# Redesigning a nanobody against a VOC domain-containing protein

The target is a VOC domain-containing protein from Intrasporangiaceae: MFTDVRAVAVGVADTDAAITFFTECLGFEVRMDVPMSATMRWVEVAPHGAATSVALLASNGPPVGIDTGIRFVVDDAAASHARLSAAGVHVDELIVSDYAPPMFDFTDPDGNVYYASQHEG

The starting nanobody, numbered sequentially rather than by an antibody scheme: QVQLVESGGGLVQTGDSLRLSCAASGRTDGILTMGWFRQAPGKERELVAAIDWGSGSTYYADFAKGRFTISRDNAKNMLYLRMSSLKPEDTAVYYCAALTRRLFFLEEKSYKYWGQGTQVTVSS

Folding the sequences together gives this model.
């Protein structure tokens, strides 16, 4: 049946600004950036080596400024939290627990909310 | 943008029952979990019980199992805590809290909205 998740979509206000956020602030790479029609551009960004990409849709996509529910994996949540904060990303408090990996949420310039969780090693 | 107001606290005797209420208002459509926390003098705030707002699934701290019941009325945006067989060690300020992010519900810091608290005092 299904073998993978190809992409998850998020709504963005300005595709170029969103690409800059994901690449320069989050360190993602651009995997695809193609015109699909006169009014639609298909852009995918992802962490290096990741199987799943994030599709950045400025039209006909999900609403802008929502809790996307997307949860990224990081090697060290405290270090990632500090790095994103230093890069000017709006990060919320780092949650540390005896029962779950360290995690936090962060927000892009359009108000979309994403999650980061530490890899269980 | 979620406001929480607790009520129903007071002075009771050992063995009594008491029901706490919490009214949620504002942007309540984003609530994922509601919890009751308590803080006794000189102690850290601790989770008493939590309820998944959508499913109604419940969680209880060990000290609350069998004595406390958390419940909700989604139509009225009300959260309740029925406390029975109260003991002096249950004396604390009880807080209602709302979790609106997809974070771990056992951690106090996951809850971003808090009520002012209601005092429960259990005398001998």
């Amino acid at each position: 049946m299904f073998t993978d998740v190809r992409a998850v979509a998020v709504g963005v206000a300005d595709t170029d600004a969103a690409i800059t956020f994901f690449t320069e602030c989050l360190g993602f790479e651009v995997r695809m950036d193609v015109p699909m029609s006169a009014t639609m551009r298909w852009v995918e960004v992802a962490p290096h080596g990741a199987a799943t990409s994030v599709a950045l849709l400025a039209s006909n996509g999900p609403p802008v400024g929502i809790d996307t529910g997307i949860r990224f994996v990081v090697d060290d949540a405290a270090a990632s939290h500090a790095r994103l904060s230093a890069a000017g990303v709006h990060v919320d408090e780092l949650i540390v627990s005896d029962y779950a990996p360290p995690m936090f949420d962060f927000t892009d310039p359009d108000g979309n909310v994403y999650y980061a969780s530490q890899h269980e090693g | 943008q979620v406001q929480l107001v607790e009520s129903g606290g007071g002075l009771v005797q050992t063995g009594d029952s008491l029901r706490l209420s919490c009214a949620a208002s504002g942007r309540t459509d984003g609530i994922l979990t509601m919890g009751w926390f308590r803080q006794a003098p000189g102690k850290e705030r601790e989770l008493v019980a939590a309820i998944d707002w959508g499913s109604g699934s419940t969680y209880y701290a060990d000290f609350a199992k069998g004595r406390f019941t958390i419940s909700r009325d989604n139509a009225k945006n009300m959260l309740y805590l029925r406390m029975s067989s109260l003991k002096p060690e249950d004396t604390a300020v009880y807080y209602c809290a709302a979790l609106t992010r997809r974070l771990f519900f056992l951690e106090e810091k996951s809850y971003k909205y808090w009520g002012q608290g209601t005092q429960v005092t259990v005398s001998s």

All structures and binding effects here come from computed models, not measurements.

1. Is changing the binder's arginine 102 to glutamine, glutamate 107 to asparagine and lysine 112 to asparagine likely to make it stickier? No, it is predicted to be far less sticky. In the parent sequence these CDR3 residues hold the target through salt bridges from Arg102 to Asp67 and Lys112 to Asp92, and a hydrogen bond from Glu107 to Ser97. Losing both charge pairs may be costly, but the mutant has no reliable pose to inspect.

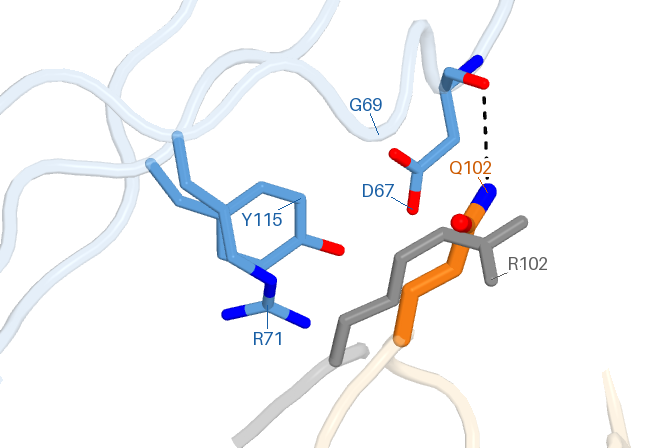
Arginine 102 to glutamine near target Asp67, Arg71 and Tyr115, with the old side chain gray, the new one orange and the target blue. Each close-up shows one of several predicted models, with close polar atoms joined by dashes; the discussion ignores those that don't recur across predictions.

2. What is the effect of arginine 101 to tyrosine, arginine 102 to phenylalanine and lysine 112 to arginine? Strongly negative for predicted binding. The parent's Arg101 pairs with target Asp105 and rests against Val113 and Tyr115. Neutral rings at 101 and 102 cannot form salt bridges, which may be why no convincing complex emerges.

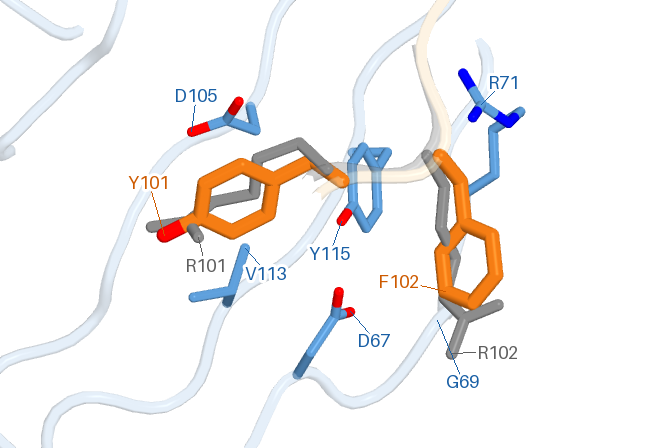
Arginine 101 to tyrosine and arginine 102 to phenylalanine, overlaid on the parent pose near target Asp67 and Asp105.

3. Should we worry that arginine 102 to glutamine, leucine 103 to tyrosine and leucine 106 to glutamate might wreck binding? No, they are predicted to enhance it, and this mutant becomes the parent sequence. Gln102 trades the salt bridge to target Asp67 for a hydrogen bond and keeps its backbone bonds to Arg71 and Tyr115. Tyr103, like the leucine, lies against target Ile95, Met103 and Tyr115. It loses target Phe104 but hydrogen-bonds to both the side chain and backbone of Asp105. Glu106 still touches target Tyr99, while the binder's Glu107 loses its bond to Ser97. A ring with a polar tip plausibly suits a greasy patch edged by an aspartate, though the three changes share the credit.

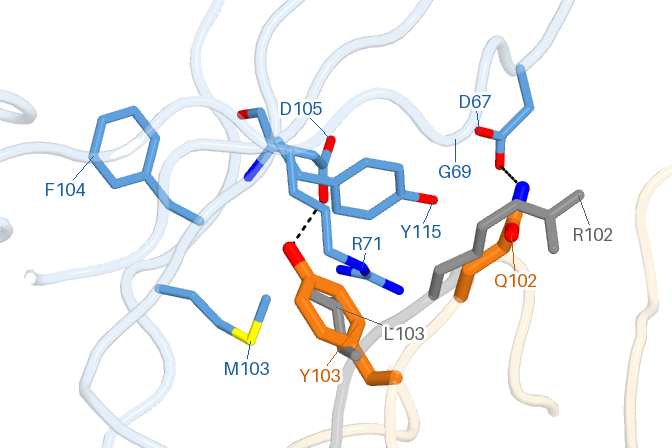
Leucine 103 to tyrosine and arginine 102 to glutamine near target Asp67, Met103, Asp105 and Tyr115.

4. Do aspartate 52 to asparagine, threonine 100 to valine and serine 110 to tyrosine tend to improve or spoil binding? They tend to improve it in the prediction, and all three pass into the parent sequence. Position 52, in CDR2, makes no lasting contact either way, and 100 only grazes target Asp67. Ser110 had no steady partner, whereas Tyr110 settles against target Ile95 and Tyr99. The binder's Gln102 also gains a bond to the Asp67 backbone, and its Phe104 reaches target Met103. The added aromatic packing is the likeliest explanation, though it is not tested alone.

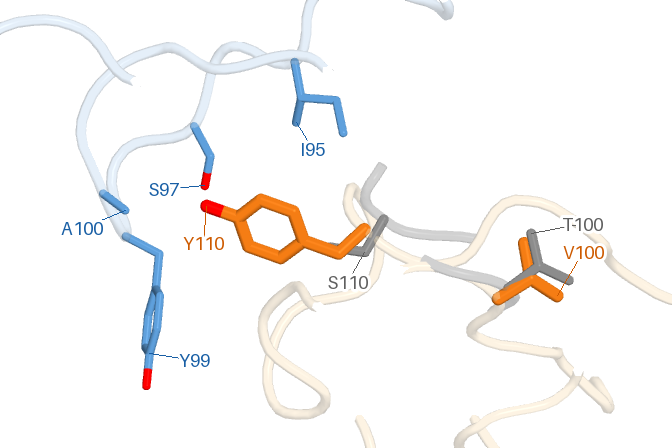
Serine 110 to tyrosine and threonine 100 to valine, with target Ile95, Ser97 and Tyr99.

5. Are tyrosine 103 to phenylalanine, phenylalanine 104 to valine and tyrosine 110 to phenylalanine likely to make the binder stickier? No, it is likely far less sticky, and the model cannot place it with confidence. Phe103 lacks the hydroxyl for bonding to target Asp105, and valine offers less surface than the ring that covered target Tyr99, Ala100 and Met103. Either loss could matter.

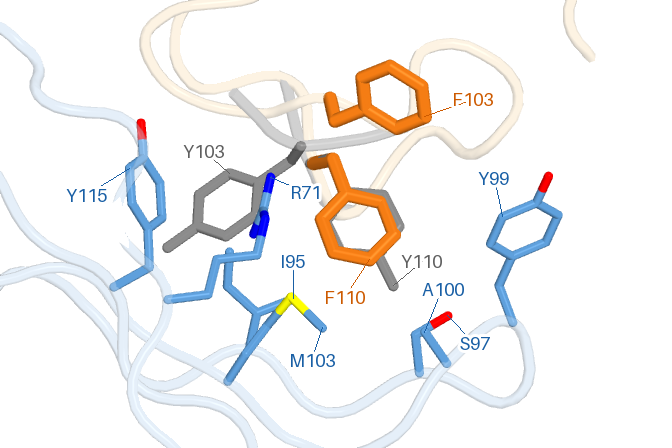
Tyrosines 103 and 110 to phenylalanine, overlaid on the parent pose near target Ile95, Tyr99 and Met103.

6. How do arginine 101 to serine, tyrosine 103 to glycine and tyrosine 110 to leucine affect binding? Very negatively, by prediction. No dependable pose appears. Both side chains that gripped target Asp105 are gone, and glycine leaves nothing to cover the patch around target Met103.

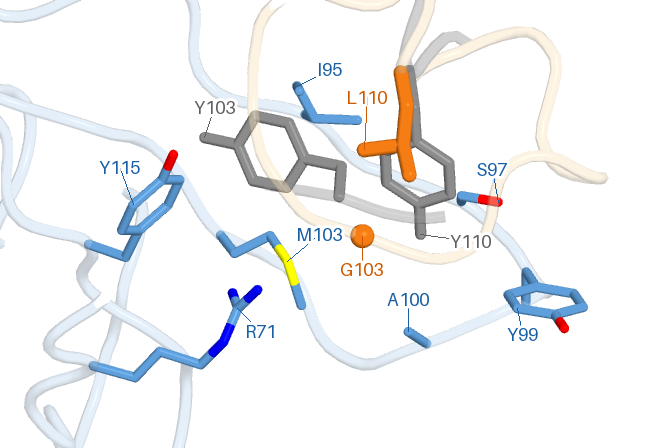
Tyrosine 103 to glycine and tyrosine 110 to leucine, overlaid on the parent pose near target Ile95, Tyr99 and Met103.

7. Is there reason to fear tyrosine 103 to histidine, glutamate 107 to aspartate and tyrosine 110 to glycine? Yes, binding is predicted to worsen sharply. His103 only brushes the target and misses Asp105, Gly110 hardly reaches target Ile95, and Gln102 lets go of target Asp67. Asp107 gains a hydrogen bond to target Ser97, apparently too little to replace two well-seated tyrosines.

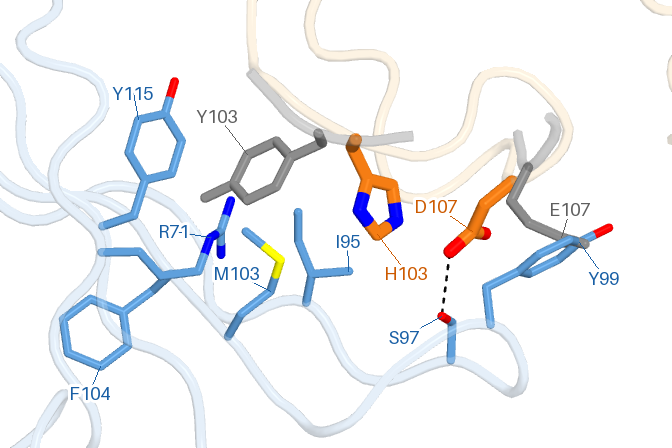
Tyrosine 103 to histidine and glutamate 107 to aspartate near target Ile95, Ser97 and Met103.

8. Would glutamine 102 to glutamate, lysine 109 to threonine and tyrosine 110 to leucine improve or spoil binding? They are expected to spoil it badly, leaving the pose uncertain. Glutamate puts a negative charge where glutamine bonded to target Asp67, so repulsion is plausible. Threonine may also fall short of the target's Val96 backbone, to which Lys109 hydrogen-bonds.

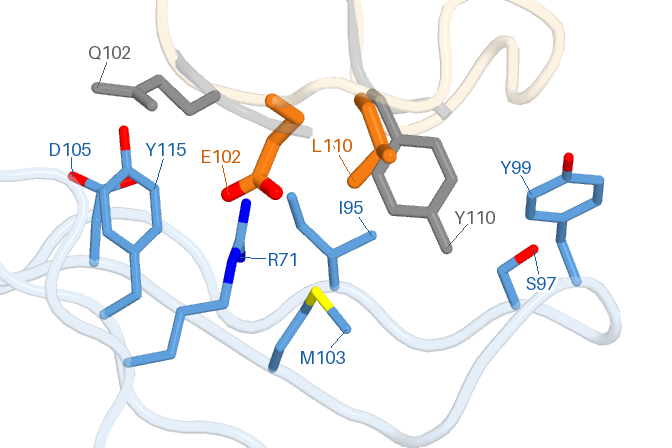
Glutamine 102 to glutamate and tyrosine 110 to leucine, overlaid on the parent pose near target Arg71, Tyr99 and Tyr115.

9. Should tyrosine 103 to isoleucine, glutamate 107 to aspartate and lysine 112 to arginine make the binder stickier? No, the prediction is much less sticky, with no trustworthy pose. The changes at 107 and 112 preserve charge, so suspicion falls on isoleucine, which has neither tyrosine's reach nor its hydroxyl for target Asp105.

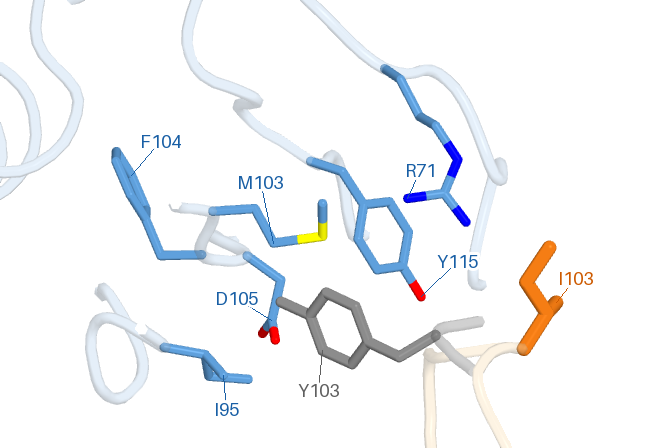
Tyrosine 103 to isoleucine, overlaid on the parent pose near target Ile95, Met103 and Asp105.

10. What is the effect of glutamine 102 to isoleucine, glutamate 106 to glycine and glutamate 107 to serine? The computed effect is strongly negative, and the docking is unresolved. Isoleucine's side chain cannot hydrogen-bond to target Asp67, and shortening both glutamates probably uncovers target Tyr99.

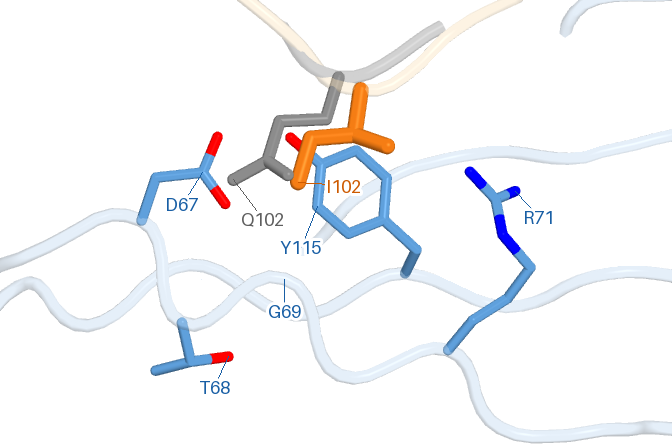
Glutamine 102 to isoleucine near target Asp67, Arg71 and Tyr115.

11. Might arginine 101 to isoleucine, tyrosine 103 to arginine and glutamate 106 to threonine wreck binding? Yes, it is predicted to become far worse. Isoleucine gives up the salt bridge to target Asp105. Arg103 could in principle replace it, but would bring charge onto a largely nonpolar patch. With no credible pose, that remains conjecture.

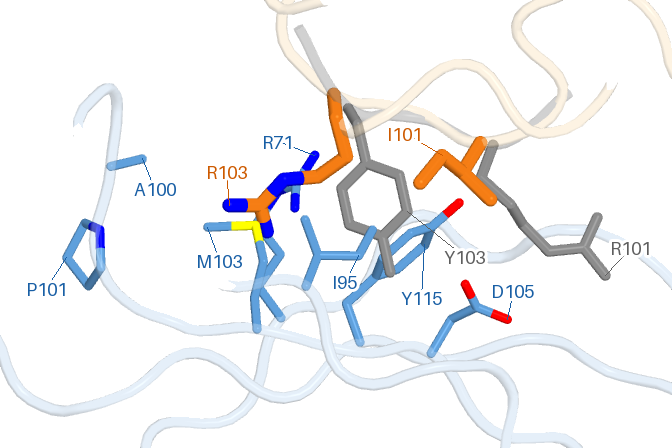
Tyrosine 103 to arginine and arginine 101 to isoleucine, overlaid on the parent pose near target Met103, Asp105 and Tyr115.

12. Do tyrosine 103 to leucine, glutamate 107 to aspartate and tyrosine 110 to serine help or harm binding? They harm it greatly in the model. Leu103 touches target Met103 and Tyr115 but loses Ile95 and Asp105, and Ser110 has no steady partner. Asp107 again bonds to target Ser97, and again this seems poor compensation for the two rings.

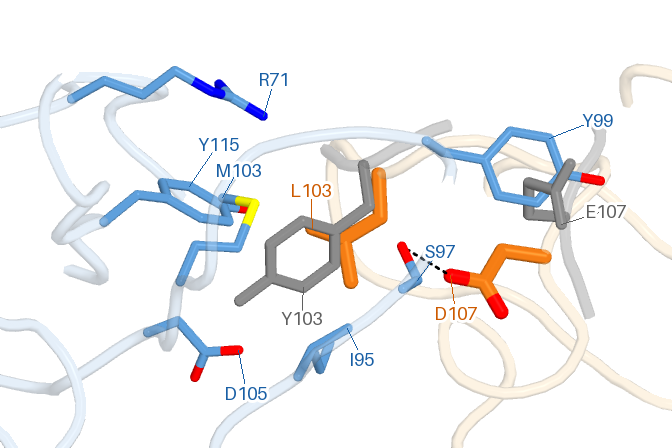
Tyrosine 103 to leucine and glutamate 107 to aspartate near target Ser97, Met103 and Tyr115.

13. Are glutamine 102 to valine, glutamate 106 to serine and lysine 109 to arginine likely to add stickiness? No, they likely remove much of it, and no clear pose is found. Arginine keeps the charge at 109, so likelier causes are valine's lack of a polar group for target Asp67 and serine's shorter reach toward target Tyr99.

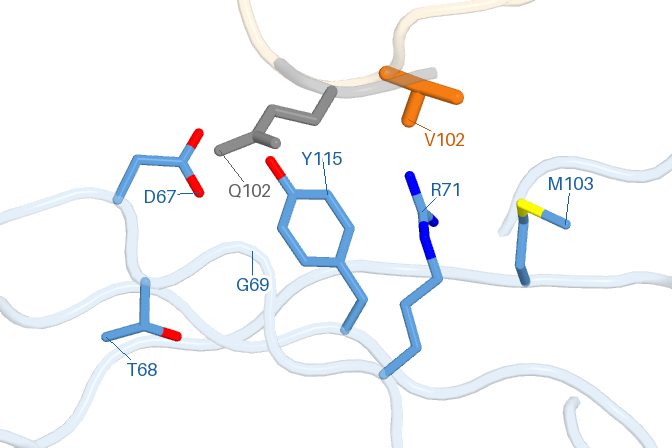
Glutamine 102 to valine, overlaid on the parent pose near target Asp67, Arg71 and Tyr115.

14. How does binding respond to glutamine 102 to valine, tyrosine 103 to glutamate and lysine 109 to valine? Very negatively, according to the model, which settles on no placement. The valines lack the polar groups that suit target Asp67 and the Val96 backbone, and Glu103 may be repelled by target Asp105.

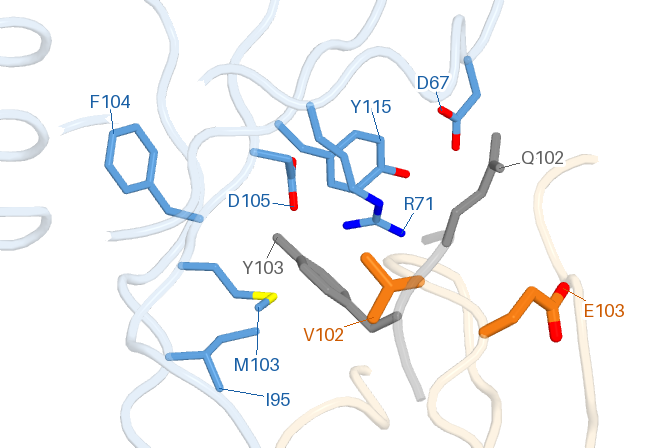
Glutamine 102 to valine and tyrosine 103 to glutamate, overlaid on the parent pose near target Asp67, Met103 and Asp105.

15. Should phenylalanine 104 to methionine, glutamate 107 to tyrosine and lysine 109 to tyrosine worry us? Yes, a large drop in binding is predicted. Both new tyrosines lie against target Tyr99, but Tyr109 lacks the bond to the Val96 backbone, and Met104 keeps none of phenylalanine's steady contacts. The binder's Glu106 also leaves Tyr99. Extra rings along this loop seem unable to offset those losses.

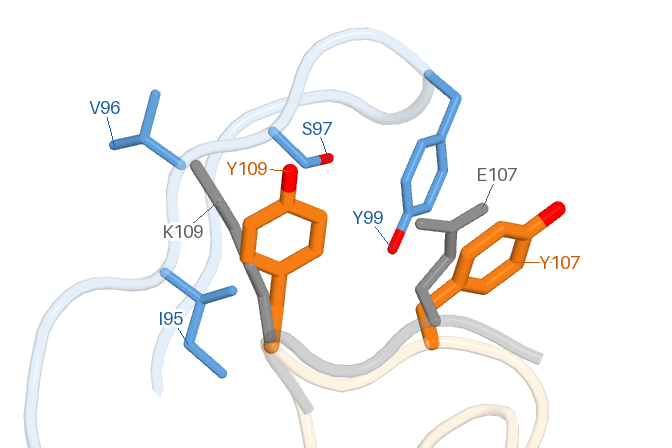
Lysine 109 and glutamate 107 to tyrosine near target Val96, Ser97 and Tyr99.

16. Do arginine 101 to methionine, tyrosine 103 to valine and tyrosine 110 to lysine tend to improve or spoil binding? They are predicted to spoil it severely, with no reliable complex. Neither methionine nor valine can supply the polar bonds to target Asp105, and lysine is probably a poor substitute for a ring against target Ile95 and Tyr99.

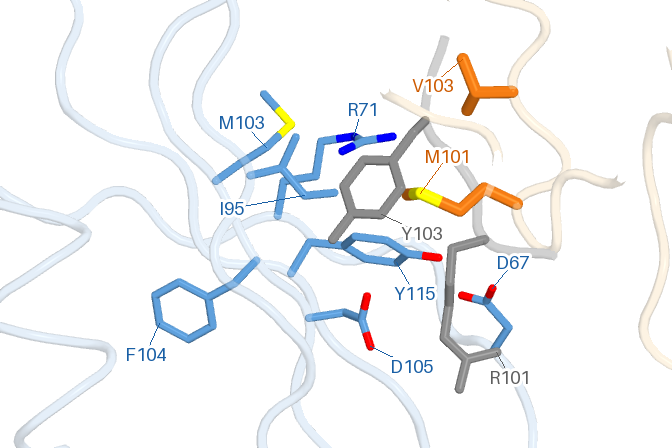
Tyrosine 103 to valine and arginine 101 to methionine, overlaid on the parent pose near target Met103, Asp105 and Tyr115.

17. Will arginine 101 to methionine, tyrosine 103 to phenylalanine and glutamate 106 to tyrosine make the binder stickier? No, it is expected to be far less sticky, and its pose is undetermined. Met101 and Phe103 keep much of the original bulk without the charge or hydroxyl, suggesting that target Asp105 needs polar partners. The effect of Tyr106, beside target Tyr99, cannot be separated.

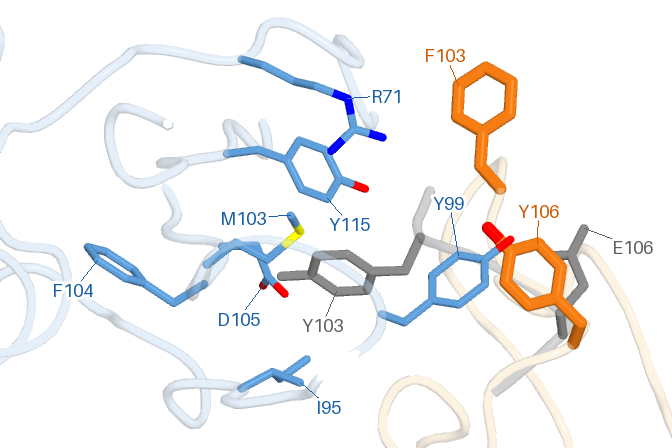
Tyrosine 103 to phenylalanine and glutamate 106 to tyrosine, overlaid on the parent pose near target Tyr99, Asp105 and Tyr115.

The best design is mutant 4, which includes the changes of mutant 3. It is predicted to bind far better than the start, with moderate confidence in its interface: QVQLVESGGGLVQTGDSLRLSCAASGRTDGILTMGWFRQAPGKERELVAAINWGSGSTYYADFAKGRFTISRDNAKNMLYLRMSSLKPEDTAVYYCAALVRQYFFEEEKYYKYWGQGTQVTVSS

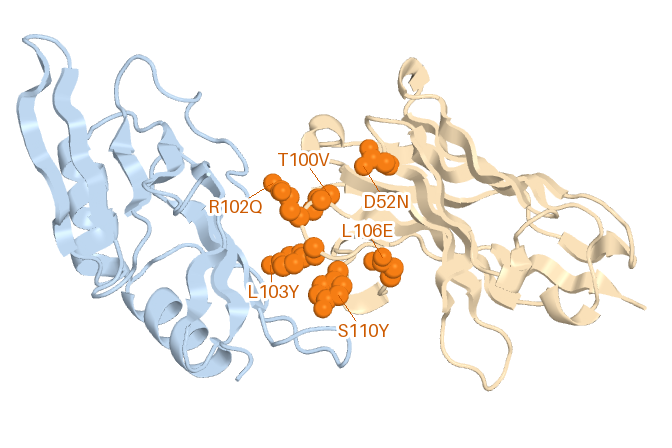
The final complex, with the target pale blue, the binder pale orange and the changed side chains as orange spheres.

The predictions favor a CDR3 that combines aromatic packing with polar partners for the target's aspartates. At the center, they favor arginine at binder position 101 to pair with Asp105, and tyrosine at 103 to bond to that aspartate while covering target Ile95, Met103 and Tyr115. Position 102 suits a hydrogen-bond donor such as glutamine for Asp67, with its backbone held by Arg71 and Tyr115. Rings at binder positions 104 and 110 pack against target Tyr99, aided by glutamates at 106 and 107, while lysines at 109 and 112 reach the target's Val96 backbone and Asp92.

The models disfavor removing the charge at 101, placing acidic or nonpolar side chains at 102, replacing Tyr103, and giving up the rings at 104 and 110. Because every mutant carries three changes, these preferences are inferred from combinations.